The target is a DUF2922 domain-containing protein from Clostridium.

Target sequence: MAVKLIMDSGKEYVLSNENITVSDIIDICYEKEEVKDEAGNVMSIIKETNKFFNIDMNTAIHTSHISSIEQL

Starting nanobody, numbered sequentially: QVQLVESGGGLVQAGGSLRLSCAASGRTSSLQIMGWFRQAPGKERESVAAIFHLTDSTHYADSVKGRFTISRDNSKNTVYLQMNSLKPEDTAVYYCAARGASRNPNMFELDYWGQGTQVTVSS

Predicted complex (target, then binder):
Amino acid sequence: MAVKLIMDSGKEYVLSNENITVSDIIDICYEKEEVKDEAGNVMSIIKETNKFFNIDMNTAIHTSHISSIEQL
Amino acid sequence: QVQLVESGGGLVQAGGSLRLSCAASGRTSSLQIMGWFRQAPGKERESVAAIFHLTDSTHYADSVKGRFTISRDNSKNTVYLQMNSLKPEDTAVYYCAARGASRNPNMFELDYWGQGTQVTVSS
């Protein structure tokens, strides 16, 4: 099943590798970060990555501008 | 953290074939581009081939187009370079390289590099 990205601009990209899932894209857009509080306890938080990823030779997408991710 | 290990290099006569493998380990789910570079003695390192994991789109240097094929095996986190019709000028150290998402959109700034595997094509 292919994934469609819908950008803030309304531009759509269909990711042609049918093994890619919505979860794979979410993992590009967000990451766990381990932080310590003042007591030294380690906690995990979820943080936006704010990075580019390349879908082909001519296209890089910034994670902050994806409006929706649809499993086709 | 990703580790890349190349294999499959060696000595081959002109006109022959070799298949290079690059096995990725560690946080491989973050990788978006994997590819091959080569460096001959006294020359700058050059891009050979790349594959984009989200689309399976591929790119090749003009000097290898039609002779080399990049492919990957999702189940093994492995990328291959099939090299056919080899020429003495293909002699080089071949490096596997990869990148994930980055604040820098320049796809030629790869984050992870293997140690390289020697390919020698005798006339």
């Amino acid at each position: 099943m292919a994934v469609k990205l819908i950008m803030d601009s309304g531009k759509e990209y269909v990711l042609s590798n049918e093994n890619i899932t919505v979860s794979d894209i979410i993992d590009i857009c967000y990451e766990k970060e381990e932080v310590k509080d003042e007591a030294g306890n380690v906690m995990s938080i979820i943080k936006e990555t704010n990075k580019f990823f390349n879908i082909d030779m001519n296209t890089a997408i910034h994670t902050s501008h994806i409006s929706s991710i649809e499993q086709l | 953290q990703v580790q890349l290990v190349e294999s499959g290099g060696g000595l081959v006569q002109a006109g022959g074939s070799l298949r290079l493998s690059c096995a990725a380990s560690g946080r491989t789910s973050s990788l978006q581009i994997m590819g091959w570079f080569r460096q001959a003695p006294g020359k700058e390192r050059e891009s050979v081939a790349a594959i984009f994991h989200l689309t399976d789109s591929t790119h090749y240097a003009d000097s290898v187009k039609g002779r080399f094929t990049i492919s990957r095996d999702n189940s093994k986190n492995t990328v291959y370079l099939q090299m056919n019709s080899l020429k003495p000028e293909d002699t080089a150290v071949y490096y596997c390289a990869a990148r994930g998402a980055s604040r820098n959109p320049n796809m030629f700034e790869l984050d992870y590099w293997g140690q390289g595997t020697q390919v020698t094509v005798s006339s």

All structures and binding outcomes here are computed predictions, not measurements.

Problem: With the starting nanobody as the baseline, how does Phe52→Asp/Ser57→Ala/Arg99→Trp fare?

Solution: The mutant scores far below the baseline, and no reliable pose emerges. In CDR2 of the baseline, Phe52 lies against the target's Asn54, Ile55, Asp56 and Met57. Replacing that ring with a negative charge near the target's Asp56 is plausibly costly, though the other swaps may contribute.

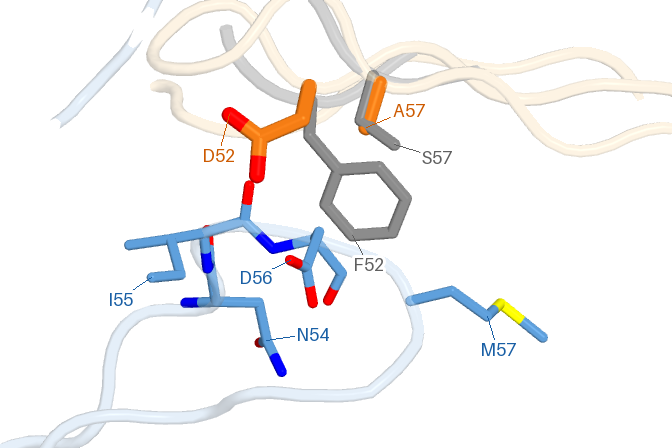
Phe52→Asp/Ser57→Ala laid onto the baseline pose beside target residues Asn54 to Met57, with old side chains gray, new ones orange and target residues blue. The close-ups each come from a single predicted structure, whose polar contacts are dashed; the discussion ignores those that don't recur across predictions.

Problem: What does Arg99→Lys/Ala101→Pro do in CDR3?

Solution: The modelled interface improves, and this mutant becomes the baseline. Pro101 keeps alanine's contact with the target's Lys51 and also reaches its Thr49, while Lys99, like arginine, only grazes its Asn54. Proline may help by stiffening the loop, but neither swap is tested alone.

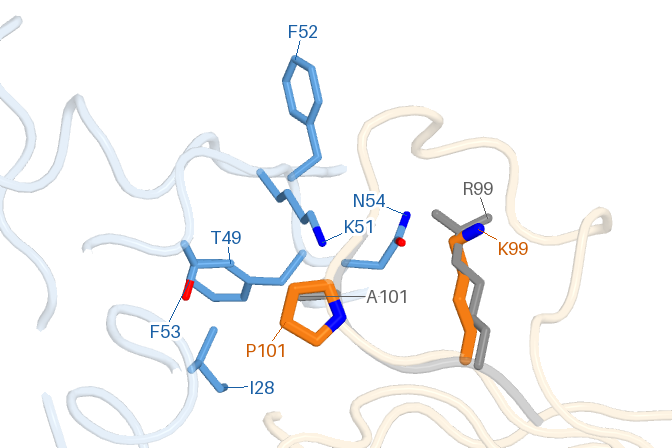
Arg99→Lys/Ala101→Pro near the target's Thr49, Lys51 and Asn54.

Problem: How does Ser30→Tyr/His53→Met/Pro105→Ala compare?

Solution: It is a poorer predicted binder. In CDR1, Tyr30 brushes more of the target than serine does but makes no firm contact. Met53 preserves the backbone hydrogen bond to the target's Asn17. Ala105 still touches the target's Phe52 but lets go of its Ala60, and losing proline's rigidity may also matter.

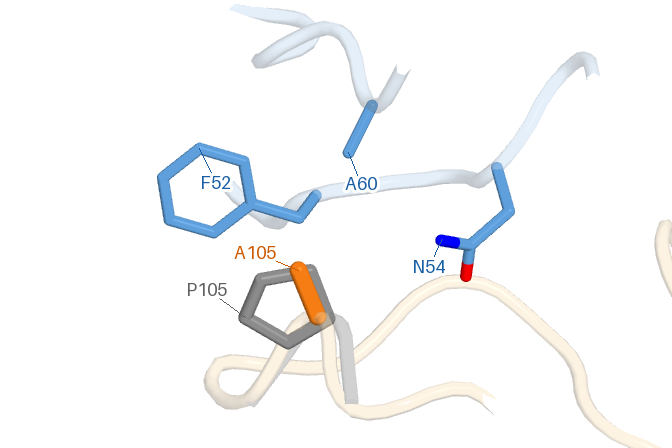
Pro105→Ala beside the target's Phe52, Asn54 and Ala60.

Problem: What comes of Ser30→Arg/His53→Ile/Asp56→Leu?

Solution: This mutant scores above the baseline and replaces it. Where serine hardly meets the target, the long, positive Arg30 forms a salt bridge with the target's Glu31 and hydrogen bonds to its Thr49 and Asp27 backbone. Ile53 and Leu56 keep their predecessors' contacts with the target's Asn17. Arginine is the likeliest contributor, though the swaps arrive together.

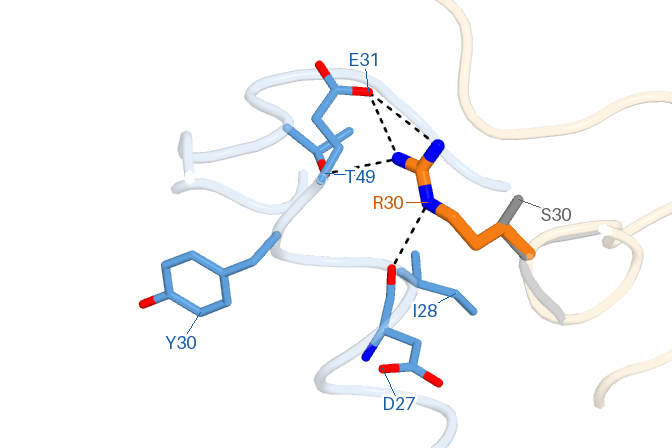
Ser30→Arg among the target's Asp27, Glu31 and Thr49.

Problem: What is the effect of Arg27→Lys/Arg30→Ser/Leu54→Tyr?

Solution: The modelled interface deteriorates sharply. Returning to serine removes Arg30's salt bridge and hydrogen bonds. The binder's Leu54 sits in a hydrophobic patch formed by the target's Leu15, Ile20, Ile28, Phe53 and Ile55, and the larger, more polar tyrosine loses Ile55, suggesting a poorer fit. Binder position 27 makes no lasting contact either way.

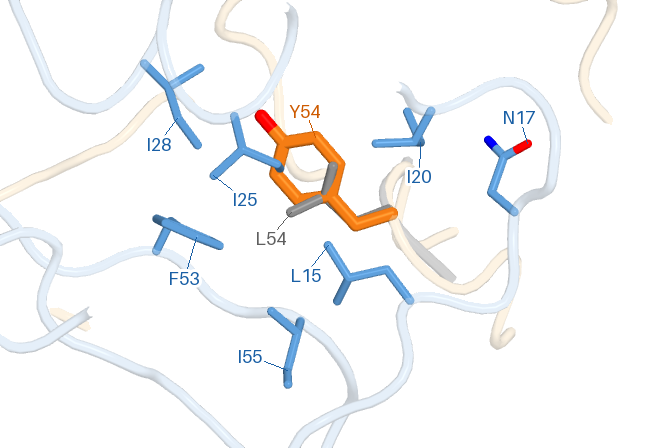
Leu54→Tyr among the target's Leu15, Ile20, Ile28, Phe53 and Ile55.

Problem: Where does Leu56→Asn/Ser102→Gln land?

Solution: It scores well below the baseline. Asn56 still rests against the target's Asn17, and Gln102 keeps serine's backbone hydrogen bond to the target's Phe52. Elsewhere, Arg30 no longer lies against the target's Asp27, nor Pro101 against its Thr49. These modest shifts leave the size of the drop unexplained.

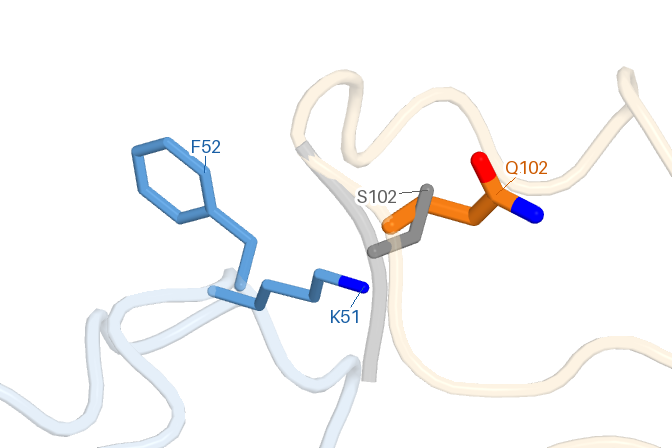
Ser102→Gln beside the target's Lys51 and Phe52.

Problem: How does the nanobody respond to Ile33→Val/Leu54→Phe/Arg103→Leu?

Solution: The result is a poorer predicted binder. The shorter Val33 loses isoleucine's contact with the target's Asn54. Phe54 stays in the hydrophobic patch but trades the target's Ile55 for Ile25, so a ring seems to sit differently from leucine. Leu103 touches the target's Lys51 as arginine does.

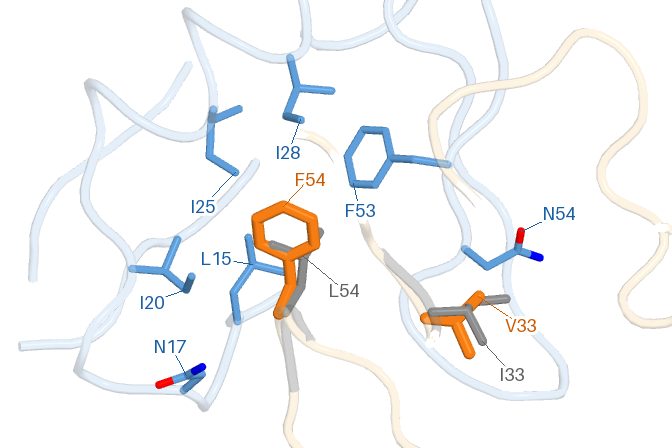
Ile33→Val/Leu54→Phe near the target's Leu15, Ile25, Phe53 and Asn54.

Problem: What happens with Arg27→His/Ser102→Thr?

Solution: The mutant falls far below the baseline, and the contacts do not show why. Binder position 27 remains without a steady partner, and Thr102 retains the backbone bond to the target's Phe52. One inference is that a side chain larger than serine is awkward where the two backbones meet, which would also fit glutamine.

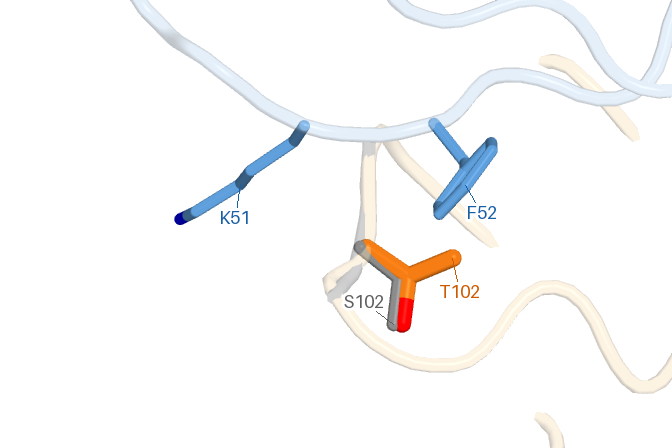
Ser102→Thr next to the target's Lys51 and Phe52.

Problem: How does CDR3 take Pro101→Met/Pro105→Tyr/Met107→Tyr?

Solution: The modelled interface deteriorates greatly. Met101 reaches further than proline, adding the target's Ile28 and Phe53, and Tyr107 stays on its Met57. However, Tyr105 loses proline's contact with the target's Phe52 and the backbone bond to its Asn54, and Ser102 loses its own backbone bond. Removing both prolines may disturb the loop's shape.

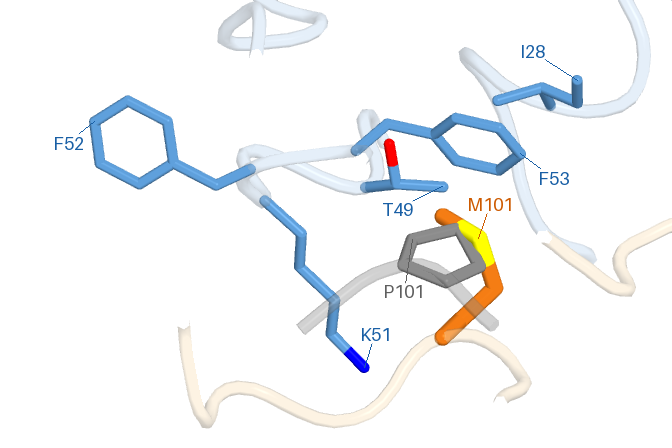
Pro101→Met among the target's Ile28, Thr49, Lys51 and Phe53.

Problem: What does Phe52→His/Leu54→Ile/Pro101→Arg yield?

Solution: It is a much poorer predicted binder, with no dependable pose to inspect. Histidine puts a polar ring where phenylalanine lies along the target's strand, isoleucine reshapes the side chain in the hydrophobic patch, and arginine could bring a positive charge near the target's Lys51. Any of these might contribute.

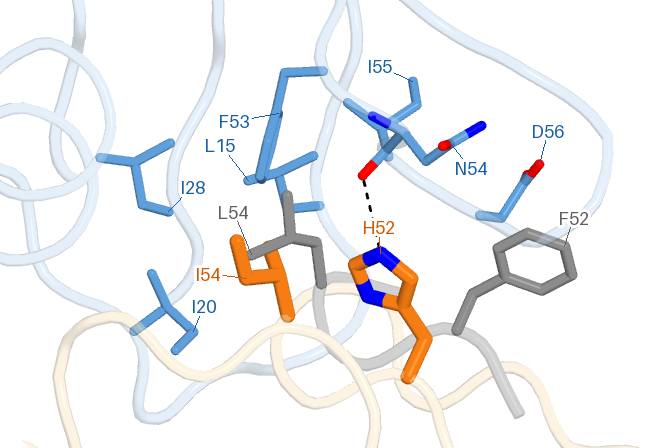
Phe52→His/Leu54→Ile with the target's Leu15, Ile28, Phe53, Ile55 and Asp56.

Problem: How does Phe52→Trp/Leu56→Phe/Ser102→Thr perform?

Solution: It scores far below the baseline. Trp52 keeps phenylalanine's contacts and adds a hydrogen bond to the backbone of the target's Asp56, while Phe56 stays on its Asn17. Elsewhere, Arg30 loses the target's Thr49, and Leu54 loses its Ile28. Because Thr102 already features in a large drop, the aromatic swaps cannot be judged separately.

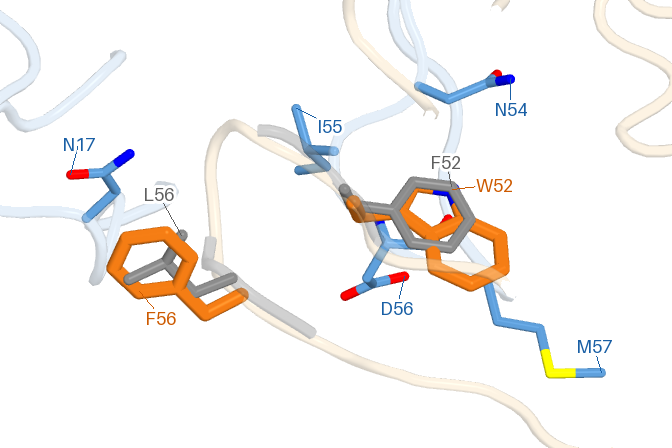
Phe52→Trp/Leu56→Phe beside the target's Asn17 and Asn54 to Met57.

Problem: What follows from Arg30→Lys/Lys99→Arg/Pro101→Leu?

Solution: The modelled interface deteriorates. Lys30 bonds to the target's backbone at Asp27 and Tyr30 but loses the links to Glu31 and Thr49, perhaps because lysine cannot span as many partners as arginine's broad tip. Arg99 gains a hydrogen bond to the target's Asn54, and Leu101 reaches its Ile28 and Phe53, yet these additions do not compensate.

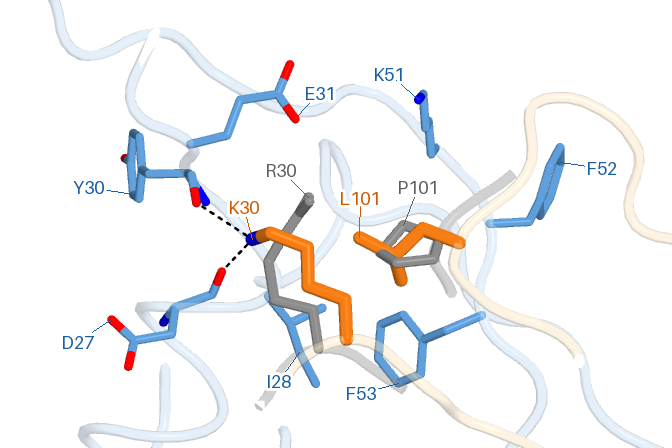
Arg30→Lys/Pro101→Leu near the target's Asp27, Tyr30, Glu31, Lys51 and Phe53.

Problem: How does Gln32→Phe/Ile53→Gly/Leu54→Ile measure up?

Solution: This is a far poorer predicted binder. Ile54, which branches closer to the backbone than leucine, no longer reaches the target's Ile20 or Ile28. Phe32 touches the target's Ile28 and Phe53 just as glutamine does. Gly53 keeps the backbone bond to the target's Asn17 but may loosen CDR2.

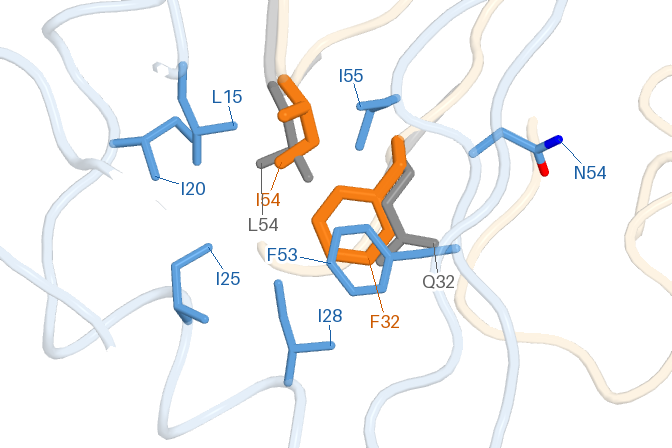
Gln32→Phe/Leu54→Ile among the target's Leu15, Ile20, Ile28 and Phe53.

Problem: What is the result of Arg30→Lys/Leu54→Val/Pro105→Arg?

Solution: The mutant lands well below the baseline. Val54 picks up the target's Ile25 but, like isoleucine, misses Ile20 and Ile28. Lys30 keeps the salt bridge with the target's Glu31 this time, though not the bond to its Thr49. Arg105 gives up proline's links to the target's Ala60 and Asn54. The loss may be shared among all three loops.

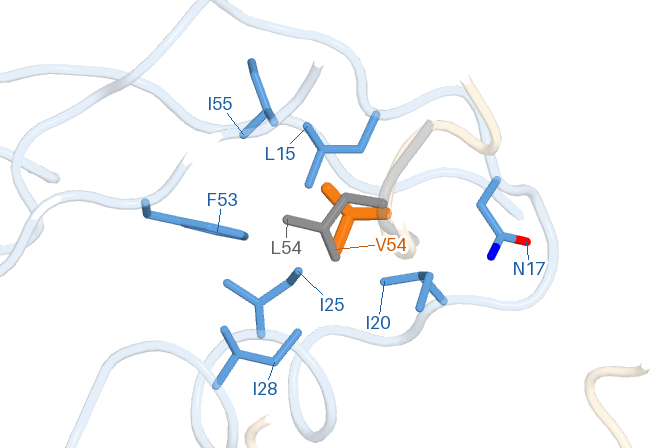
Leu54→Val among the target's Leu15, Ile20, Ile25, Ile28 and Phe53.

Problem: Where does Leu54→Ile/Leu56→Gly/Ser102→Thr leave the design?

Solution: It scores far below the baseline and has no trustworthy pose. Ile54 and Thr102 each appear in earlier large drops, and glycine removes the side chain that rests on the target's Asn17. Their separate effects cannot be resolved.

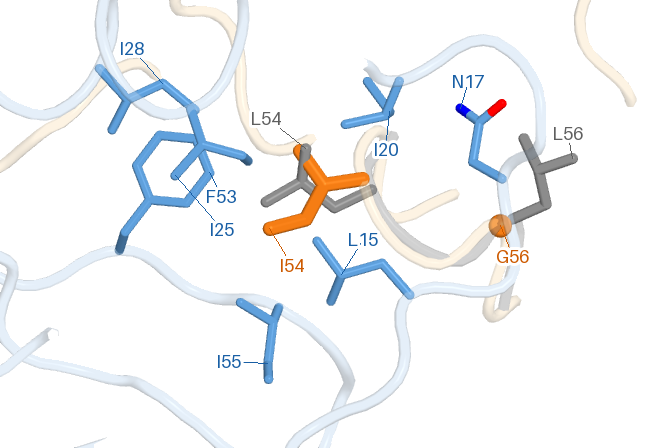
Leu54→Ile/Leu56→Gly with the target's Leu15, Asn17, Ile20 and Ile28.

Problem: What does Arg27→Lys/Gln32→Asn/Met107→Pro bring?

Solution: The modelled interface improves, making this mutant the baseline. The shorter Asn32 gives up the target's Ile28 but stays on its Phe53, and its amide forms a hydrogen bond to the target's Asn54 backbone. Pro107 keeps methionine's contact with the target's Met57, which the binder's Phe108 now touches too. Lys27 has no steady contact. The new bond and a stiffer CDR3 are both plausible causes.

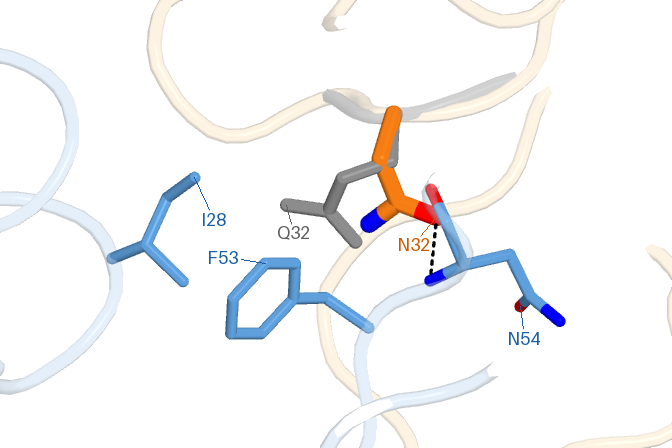
Gln32→Asn beside the target's Ile28, Phe53 and Asn54.

That mutant is the best design overall and a far better predicted binder than the start, with a confidently modelled interface. It carries Arg27→Lys/Ser30→Arg/Gln32→Asn/His53→Ile/Asp56→Leu/Arg99→Lys/Ala101→Pro/Met107→Pro.

Final sequence: QVQLVESGGGLVQAGGSLRLSCAASGKTSRLNIMGWFRQAPGKERESVAAIFILTLSTHYADSVKGRFTISRDNSKNTVYLQMNSLKPEDTAVYYCAAKGPSRNPNPFELDYWGQGTQVTVSS

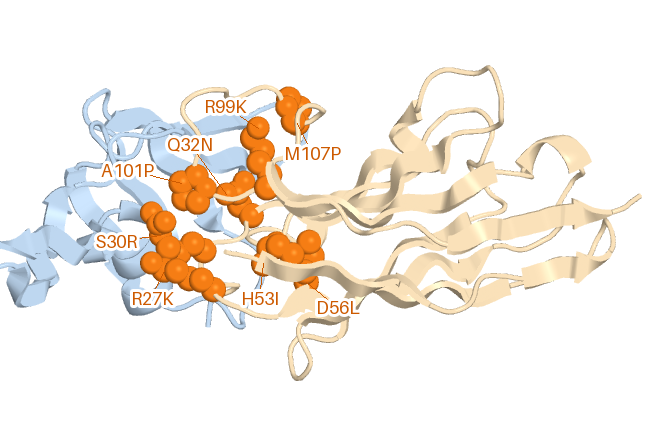
The whole final complex, with the target pale blue, the binder pale orange and side chains that differ from the start as orange spheres.

For this target, the predictions favor a hydrophobic CDR2. Leucine at binder position 54 fits the patch around the target's Leu15, Ile20, Ile28 and Phe53, and phenylalanine at binder position 52 covers the target's Asn54 to Met57. The binder's Ile53, Thr55 and Leu56 meet the target's Leu15 to Asn17, partly through backbone bonds.

In CDR1, they favor arginine at position 30 to engage the target's Asp27, Glu31 and Thr49, and a short amide at position 32 to reach its Asn54 backbone. In CDR3, they favor prolines at 101, 105 and 107, with a small serine at 102 pairing with the backbone of the target's Phe52.

The predictions argue against aromatic or beta-branched residues at binder position 54, polar replacements at 52, larger residues at 102, and giving up Arg30, Pro101 or Pro105. Every mutant combines several swaps, so these preferences are inferred from patterns, and extra contacts alone do not ensure a better predicted binder.